User: My target is a bacterial DUF4258 domain-containing protein: MHCKQIILSRHAVQRMFTRGIPVSEVESVIQQGQMIEDYPDDHPYPSCLLLGESPEIPLHVVVAMDEGDGRCIVVTTYRPSPDQWHLDNKTRKP

The starting design is an antibody Fv: VH: EVQLVQSGAEVKKPGESLKISCKGSGYDVTLYVDGWVRQMPGKGLEWMGMINFVDSKAYYSEKFKVQVTISADKSISTAYLQWSSLKASDTAMYYCARADFGDPSIYVYWGQGTLVTVSS VL: DIVMTQTPLSLSVTPGQPASISCRSSQSLENRNGENALHWYLQKPGQSPQLLIYEASYRESGVPDRFSGSGSGTDFTLKISRVEAEDVGVYYCMQTRERPYTFGQGTKVEIK

Structure prediction before any mutation:
Amino acid sequence: MHCKQIILSRHAVQRMFTRGIPVSEVESVIQQGQMIEDYPDDHPYPSCLLLGESPEIPLHVVVAMDEGDGRCIVVTTYRPSPDQWHLDNKTRKP
Amino acid sequence: EVQLVQSGAEVKKPGESLKISCKGSGYDVTLYVDGWVRQMPGKGLEWMGMINFVDSKAYYSEKFKVQVTISADKSISTAYLQWSSLKASDTAMYYCARADFGDPSIYVYWGQGTLVTVSS
Amino acid sequence: DIVMTQTPLSLSVTPGQPASISCRSSQSLENRNGENALHWYLQKPGQSPQLLIYEASYRESGVPDRFSGSGSGTDFTLKISRVEAEDVGVYYCMQTRERPYTFGQGTKVEIK
């Protein structure tokens, strides 16, 4: 994903702090992660769910994309739970 | 760090128009979403609607959709709530609230409220 | 519309004693990110509402640790471990799972 600027929302910063998720890991997922879900109807900007490359320490990052200004806005981030995600961290459980 | 300052209390008669404002002190208003909340005298809180400063698109609770207009001027970080014809039943305290874009539904910042009194 | 039901509507508490407020929604508040879109606000007498707890269980910055939130799905609880005089006011739960956003009726907390 190509971002001219990465913006951390207040909500995302609070989540990173309480969940012990470093900024560098979030930035790595944005640069090198895999899009596993697409939310084109999110408003005001479309968003997507990214999965980080490390299977040992999986990270999900939700990013809103302001393509007009080249801004990528981190909406939230979390470690996928096995209660909600299959072992691949890409497929939701029912 | 974000402050929301609302316009002052209003005393109006039925049938008059009114536009109240909520001005924020944030730097990049496109990172925020504003909502309006009504509190009738002695009653609880009611969500009226919200507006995003990026596209100025407003969303309304069905109860208020015809009764009010929500608008914004992002150049001055200001959201508005407007009536074309006030009724006595519009007498209430009106709060604006601001959510950050990461979750446009978590109201972290609140204005001081604008008391609107509509009586003959 | 999602209906939010708070119990009790009024609560009189001896200072230093715990308080518990329940909030029930007419449908699940869990969003696609696994987050519960349920928030708690306090409106102290003569003041604007202030955020206490967001997403069921996360304490907003500056909120004392005697406040805690729990629950998921349709059943949520706000607890105050030791009520202080400054905690008086009306407590509201609010769902933001879907528009229109809706509040509970409010729970008035008083010191007796």

How does it sit on the target?

Expert: Numbering each chain sequentially, VH Phe101 in CDR-H3 rests against target Pro44, Tyr45, Ala64 and Ile73. VL Glu35, Glu55 and Glu60 form salt bridges with a target helix bearing Arg10 and Arg15, while VL Arg32 pairs with target Asp42. All structures and outcomes here come from computation, not measurement. This design is the current lead until a mutant outranks it.

User: Is VH Val108 to Thr with VL Arg32 to Lys harmful or helpful?

Expert: Harmful, the predictions suggest. VH Thr108 gains a hydrogen bond to target Arg10, but VL Lys32 loses arginine's salt bridge to target Asp42 and its packing against Tyr39. Positive charge alone may not suffice there, though neither substitution is tested separately.

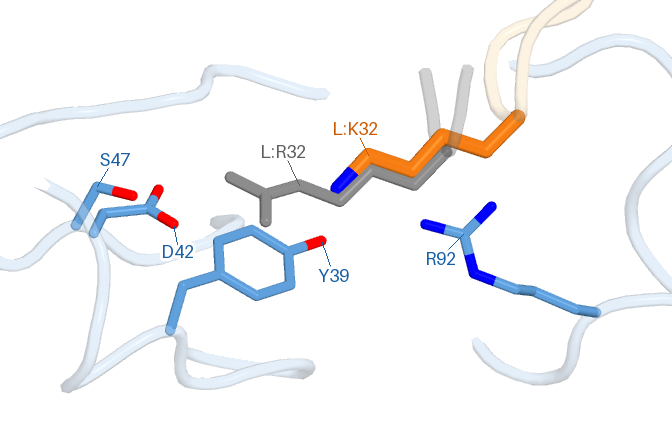
VL Arg32 to Lys, with the old side chain gray, the new one orange, and target Tyr39, Asp42, Ser47 and Arg92 blue. Dashes in these pictures mark polar contacts in a single prediction; the text goes by what most predictions agree on, which may be fewer bonds.

User: Should VH Gly102 to Glu with VL Tyr54 to Arg go into affinity maturation?

Expert: No; the pair is predicted to undermine binding severely. In the current lead, VH Gly102 grazes target Ser9 and Val75, and the VL framework's Tyr54 lies against target His11 and Gln14. The mutant cannot be placed reliably, so contacts offer no explanation.

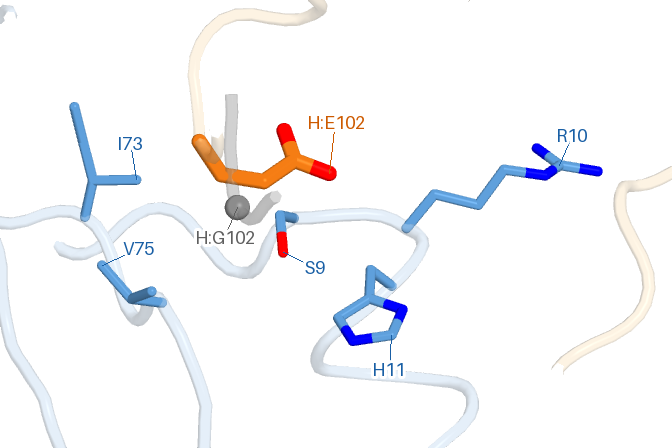
VH Gly102 to Glu, with target Ser9, Arg10, His11, Ile73 and Val75.

User: Does VH Gly102 to Arg make the binder less effective?

Expert: No; it is modelled as about equally effective. Like glycine, arginine only brushes target Ser9 and Val75, while contacts elsewhere come and go. A long side chain apparently fits without adding much.

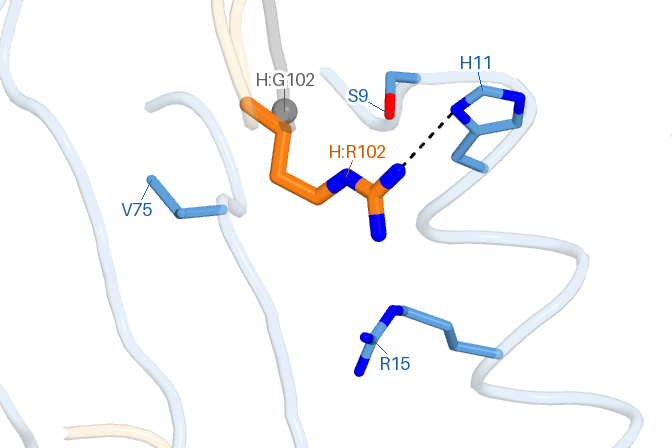
VH Gly102 to Arg, with target Ser9, His11, Arg15 and Val75.

User: Does VH Asn52 to Tyr with VH Tyr109 to Arg hurt or help?

Expert: It helps predicted binding, and both join the current lead. In CDR-H2, Tyr52 covers target His43 as well as Pro44, which asparagine already touches. VH Arg109 gives up tyrosine's hydrogen bond to target Arg10. Elsewhere, VH Asp103 gains a salt bridge to target Arg15, and some CDR-H1 contacts disappear. Broader aromatic packing may contribute, but the credit belongs to the pair.

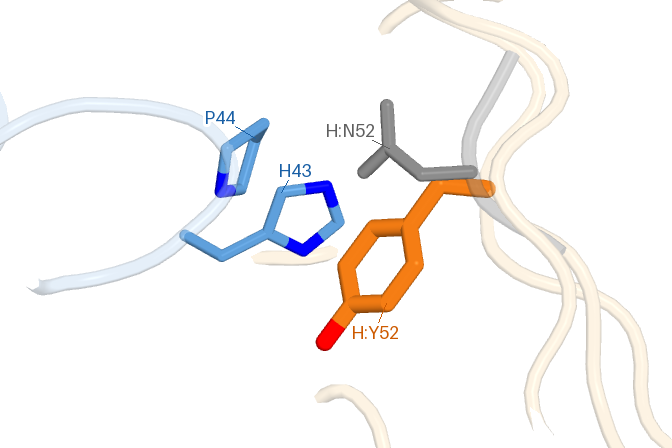
VH Asn52 to Tyr, with target His43 and Pro44.

User: Should VH Asp100 to Glu with VL Tyr58 to Gln go forward?

Expert: Yes; they are expected to boost binding, so the current lead takes both. The longer VH Glu100 keeps the hydrogen bond to the backbone of target Arg10 and also meets Ser9. VL Gln58 loses a hydrogen bond to target Arg19 and skims Thr18, while VL Glu60 switches its hydrogen bond from target Gln14 to His11. These small shifts reveal no single cause.

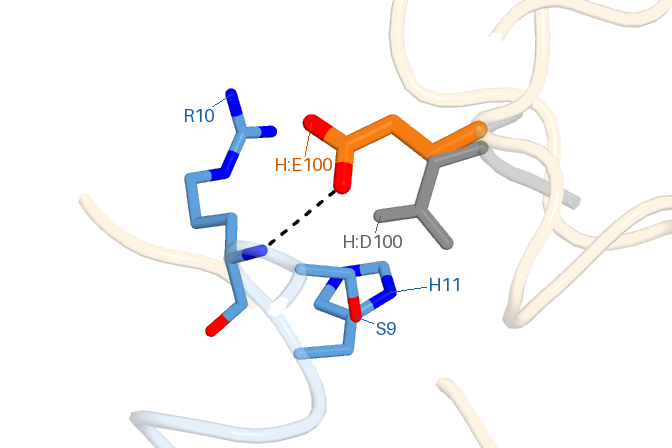
VH Asp100 to Glu, with target Ser9, Arg10 and His11.

User: Does VH Asp55 to Asn with VL Glu35 to Asp weaken the binder?

Expert: Yes, computed binding is weaker. VH Asn55 loses the hydrogen bond to target His43. VL Glu35 bridges target Arg15 and Arg19 and hydrogen-bonds to Thr76, whereas aspartate keeps only Arg19, plausibly because it is one carbon shorter.

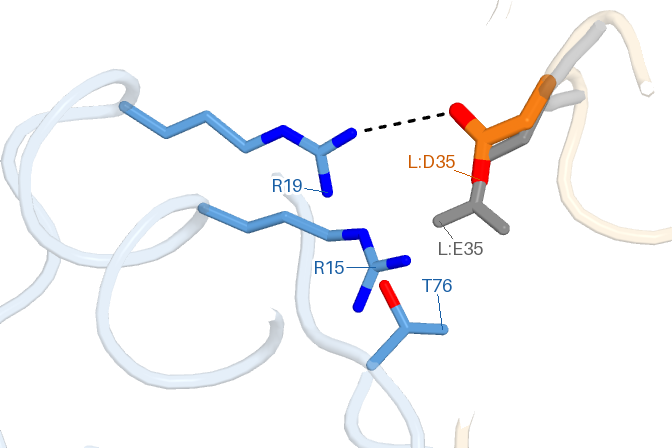
VL Glu35 to Asp, with target Arg15, Arg19 and Thr76.

User: Is VL Gly34 to Ser harmful or helpful?

Expert: Neither, by prediction. Serine leans on target Gln84, which glycine hardly reaches, but VL Glu30 loses its hydrogen bond to that residue. The effects may cancel.

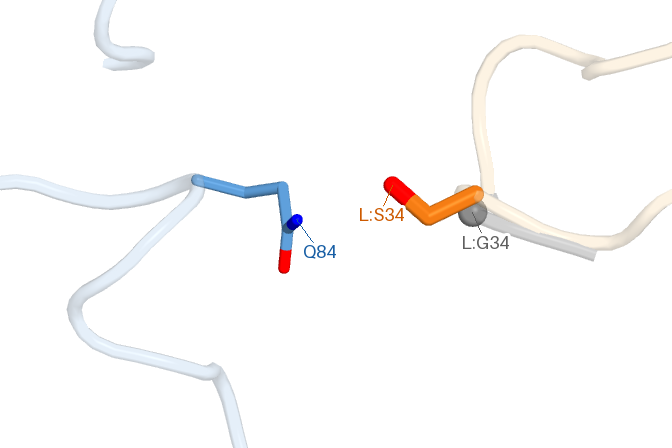
VL Gly34 to Ser, with target Gln84.

User: Should VL Arg32 to Trp with VL Tyr54 to Phe enter affinity maturation?

Expert: No; modelled binding falls sharply. VL Trp32 settles against target Tyr78 and Arg92, abandoning Tyr39, Asp42 and Ser47. VL Phe54 still touches target His11 and Gln14 but lacks the hydroxyl that bonds to Gln14. VL Glu35 also loses its salt bridge to target Arg15. Added ring packing seems a poor exchange for these polar contacts.

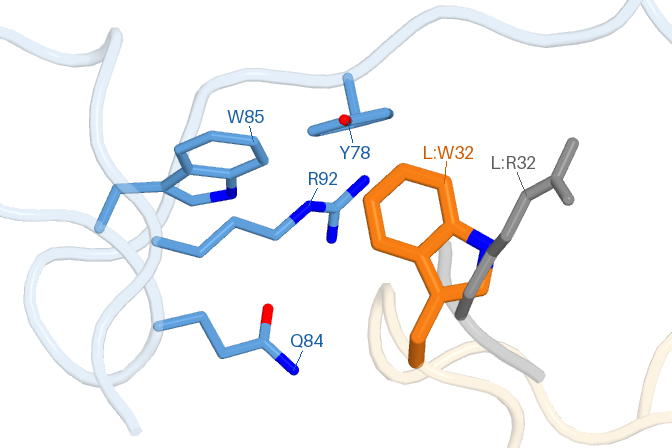
VL Arg32 to Trp, with the old binder overlaid on the new pose beside target Tyr78, Gln84, Trp85 and Arg92.

User: Does VH Val54 to Leu with VH Phe101 to Asn make the binder less effective?

Expert: Yes, it is predicted to be less effective. VH Leu54 adds target Tyr45 to valine's contact with Pro44. VH Asn101, however, retains only target Pro44, losing Tyr45, Ala64 and Ile73. A small polar amide probably covers this hydrophobic patch poorly.

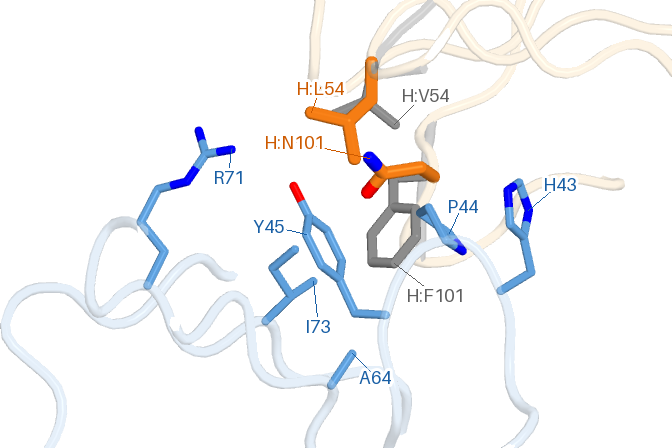
VH Phe101 to Asn and VH Val54 to Leu, with target Pro44, Tyr45, Ala64 and Ile73.

User: Is VH Gly102 to Pro harmful or helpful?

Expert: Helpful, according to the predictions, and it enters the current lead. Where glycine scarcely meets target Val75, proline nestles against both Ile73 and Val75 on a target strand. This packing, perhaps with a stiffer CDR-H3, appears to outweigh the contacts that VH Glu100 and Asp103 lose with target Arg10 and His11.

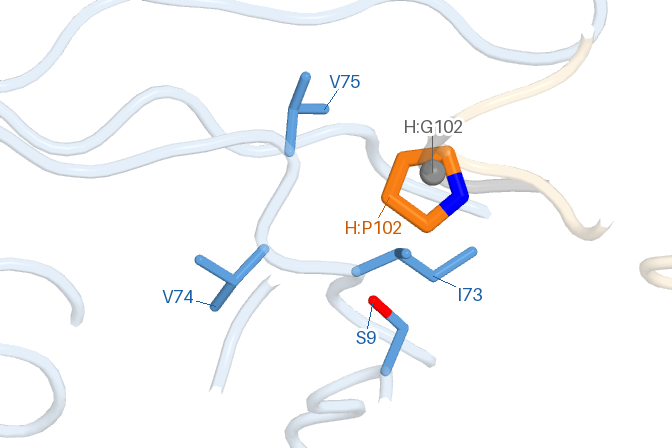
VH Gly102 to Pro, with target Ser9, Ile73, Val74 and Val75.

User: Should VH Asp55 to Leu with VL Glu35 to Asp go forward?

Expert: No; the pair is expected to undermine binding. VH Leu55 trades the hydrogen bond to target His43 for contact with Pro44, and VH Lys57 and Tyr59 stop packing against that histidine. VL Asp35 again holds target Arg19 but misses Arg15 and Thr76. Either substitution could be responsible.

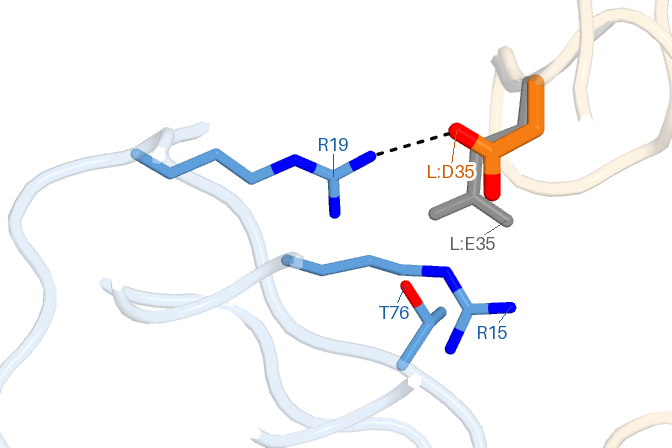
VL Glu35 to Asp, with target Arg15, Arg19 and Thr76.

User: Does VH Asp55 to Thr with VL Gly34 to Tyr weaken the binder?

Expert: No; computed binding is about equal, so the current lead stands. VH Thr55 preserves the hydrogen bond to target His43. VL Tyr34 reaches beyond glycine to lie against target Gln84 and Trp85 and bond to Arg92. Hydrogen bonds lost by VH Tyr59 and VL Glu30 may offset those gains.

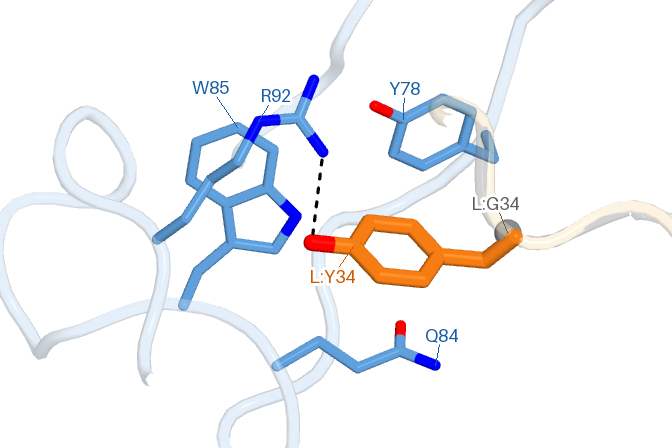
VL Gly34 to Tyr, with target Tyr78, Gln84, Trp85 and Arg92.

User: Does VH Val108 to Asn hurt or help?

Expert: Neither, as modelled. Both side chains only skirt target Arg10 and His11, so the added polarity probably has little to act on.

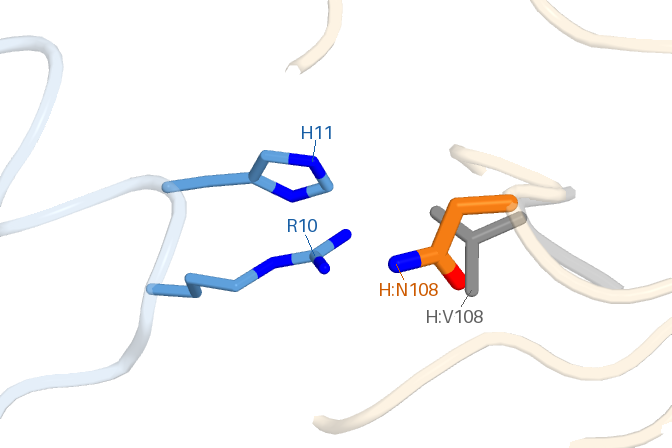
VH Val108 to Asn, with target Arg10 and His11.

User: Should VH Pro102 to Val with VL Arg32 to Glu go into affinity maturation?

Expert: No; predicted binding is far poorer. VH Val102 keeps target Val75 but loses Ile73. VL Glu32 forfeits target Tyr39, Asp42 and Arg92, making only a backbone hydrogen bond to Gln84. Repulsion from target Asp42 is a plausible contributor, though the charge reversal is not isolated.

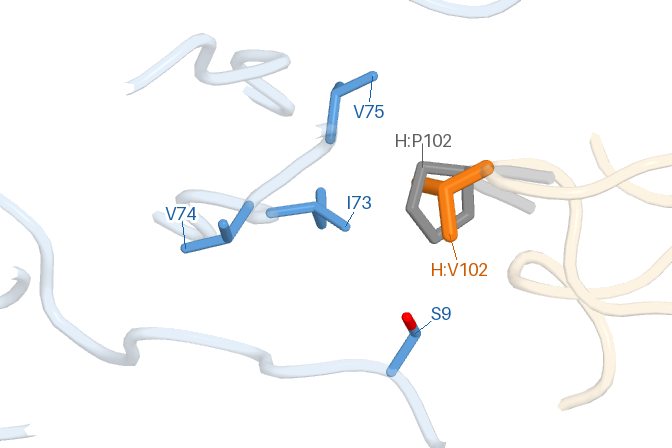
VH Pro102 to Val, with target Ser9, Ile73, Val74 and Val75.

User: Does VH Ile106 to Leu make the binder less effective?

Expert: No; it is expected to be about as effective. Both isomers rest against target His11, suggesting that this contact tolerates either branching pattern.

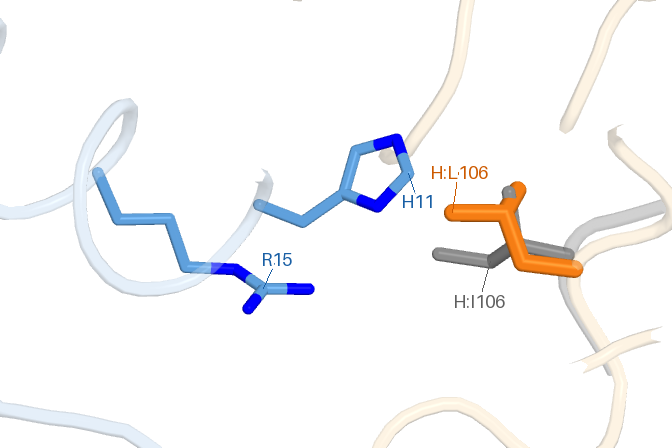
VH Ile106 to Leu, with target His11 and Arg15.

User: Is VH Asp55 to Thr with VL Glu60 to Gly harmful or helpful?

Expert: Harmful, by prediction. VL Gly60 has no side chain to maintain the salt bridge to target Arg10 or the hydrogen bond to His11. VH Thr55 still bonds to target His43, although VH Tyr59 lets go of it. Since Thr55 is tolerated in another pairing, the missing glutamate is the likelier cause.

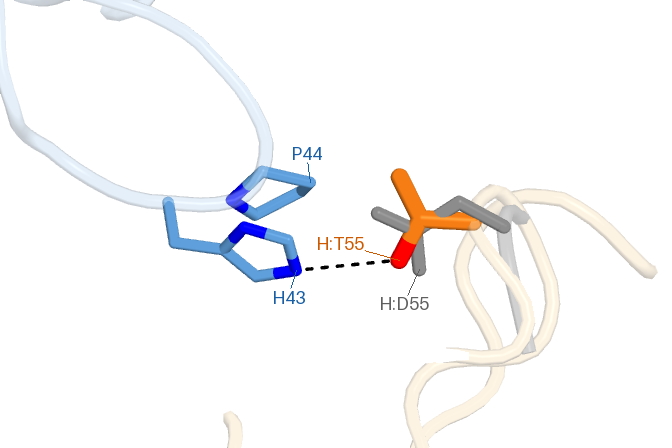
VH Asp55 to Thr, with target His43 and Pro44.

User: Which design ranks highest overall?

Expert: The current lead, whose predicted binding is far better than the starting design's. It carries VH Asn52 to Tyr, Asp100 to Glu, Gly102 to Pro and Tyr109 to Arg, plus VL Tyr58 to Gln. Only the proline's benefit is shown on its own. The interface is modelled with confidence, although VH Arg109 sits near the like-charged target Arg10.

Its sequence is: VH: EVQLVQSGAEVKKPGESLKISCKGSGYDVTLYVDGWVRQMPGKGLEWMGMIYFVDSKAYYSEKFKVQVTISADKSISTAYLQWSSLKASDTAMYYCARAEFPDPSIYVRWGQGTLVTVSS VL: DIVMTQTPLSLSVTPGQPASISCRSSQSLENRNGENALHWYLQKPGQSPQLLIYEASQRESGVPDRFSGSGSGTDFTLKISRVEAEDVGVYYCMQTRERPYTFGQGTKVEIK

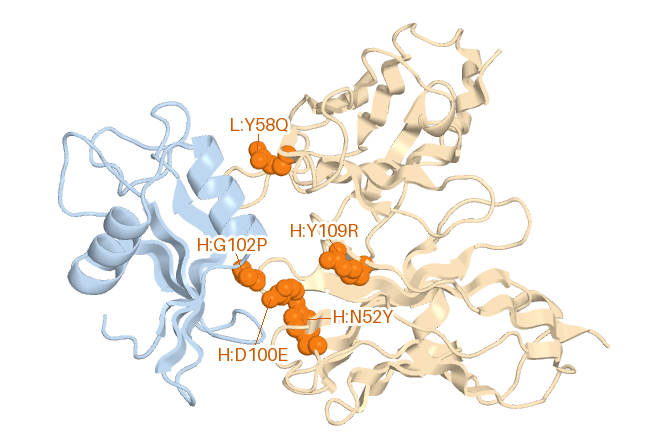
The whole final complex, with the target pale blue, the binder pale orange, and side chains that differ from the start as orange spheres.

User: What does this target want from a binder?

Expert: The predictions favor hydrophobic rings in CDR-H3: VH Phe101 over target Pro44, Tyr45, Ala64 and Ile73, and VH Pro102 against target Ile73 and Val75. Around target His43, they favor an aromatic residue at VH 52 and a hydrogen-bonding aspartate or threonine at VH 55.

The target's basic helix appears to suit acids with enough reach: VL Glu35 for Arg15 and Arg19, VL Glu55 and VH Asp103 for Arg15, and VL Glu60 for Arg10. VL Tyr54 lies along that helix, while VL Arg32 supplies both charge for target Asp42 and packing for Tyr39.

VH 106, VH 108 and VL 34 accept some variation without gain. Judging from paired substitutions, the predictions argue against replacing VL Arg32 or Tyr54, shortening VL Glu35, removing the acid at VL 60, or exchanging VH Phe101 for a small polar residue.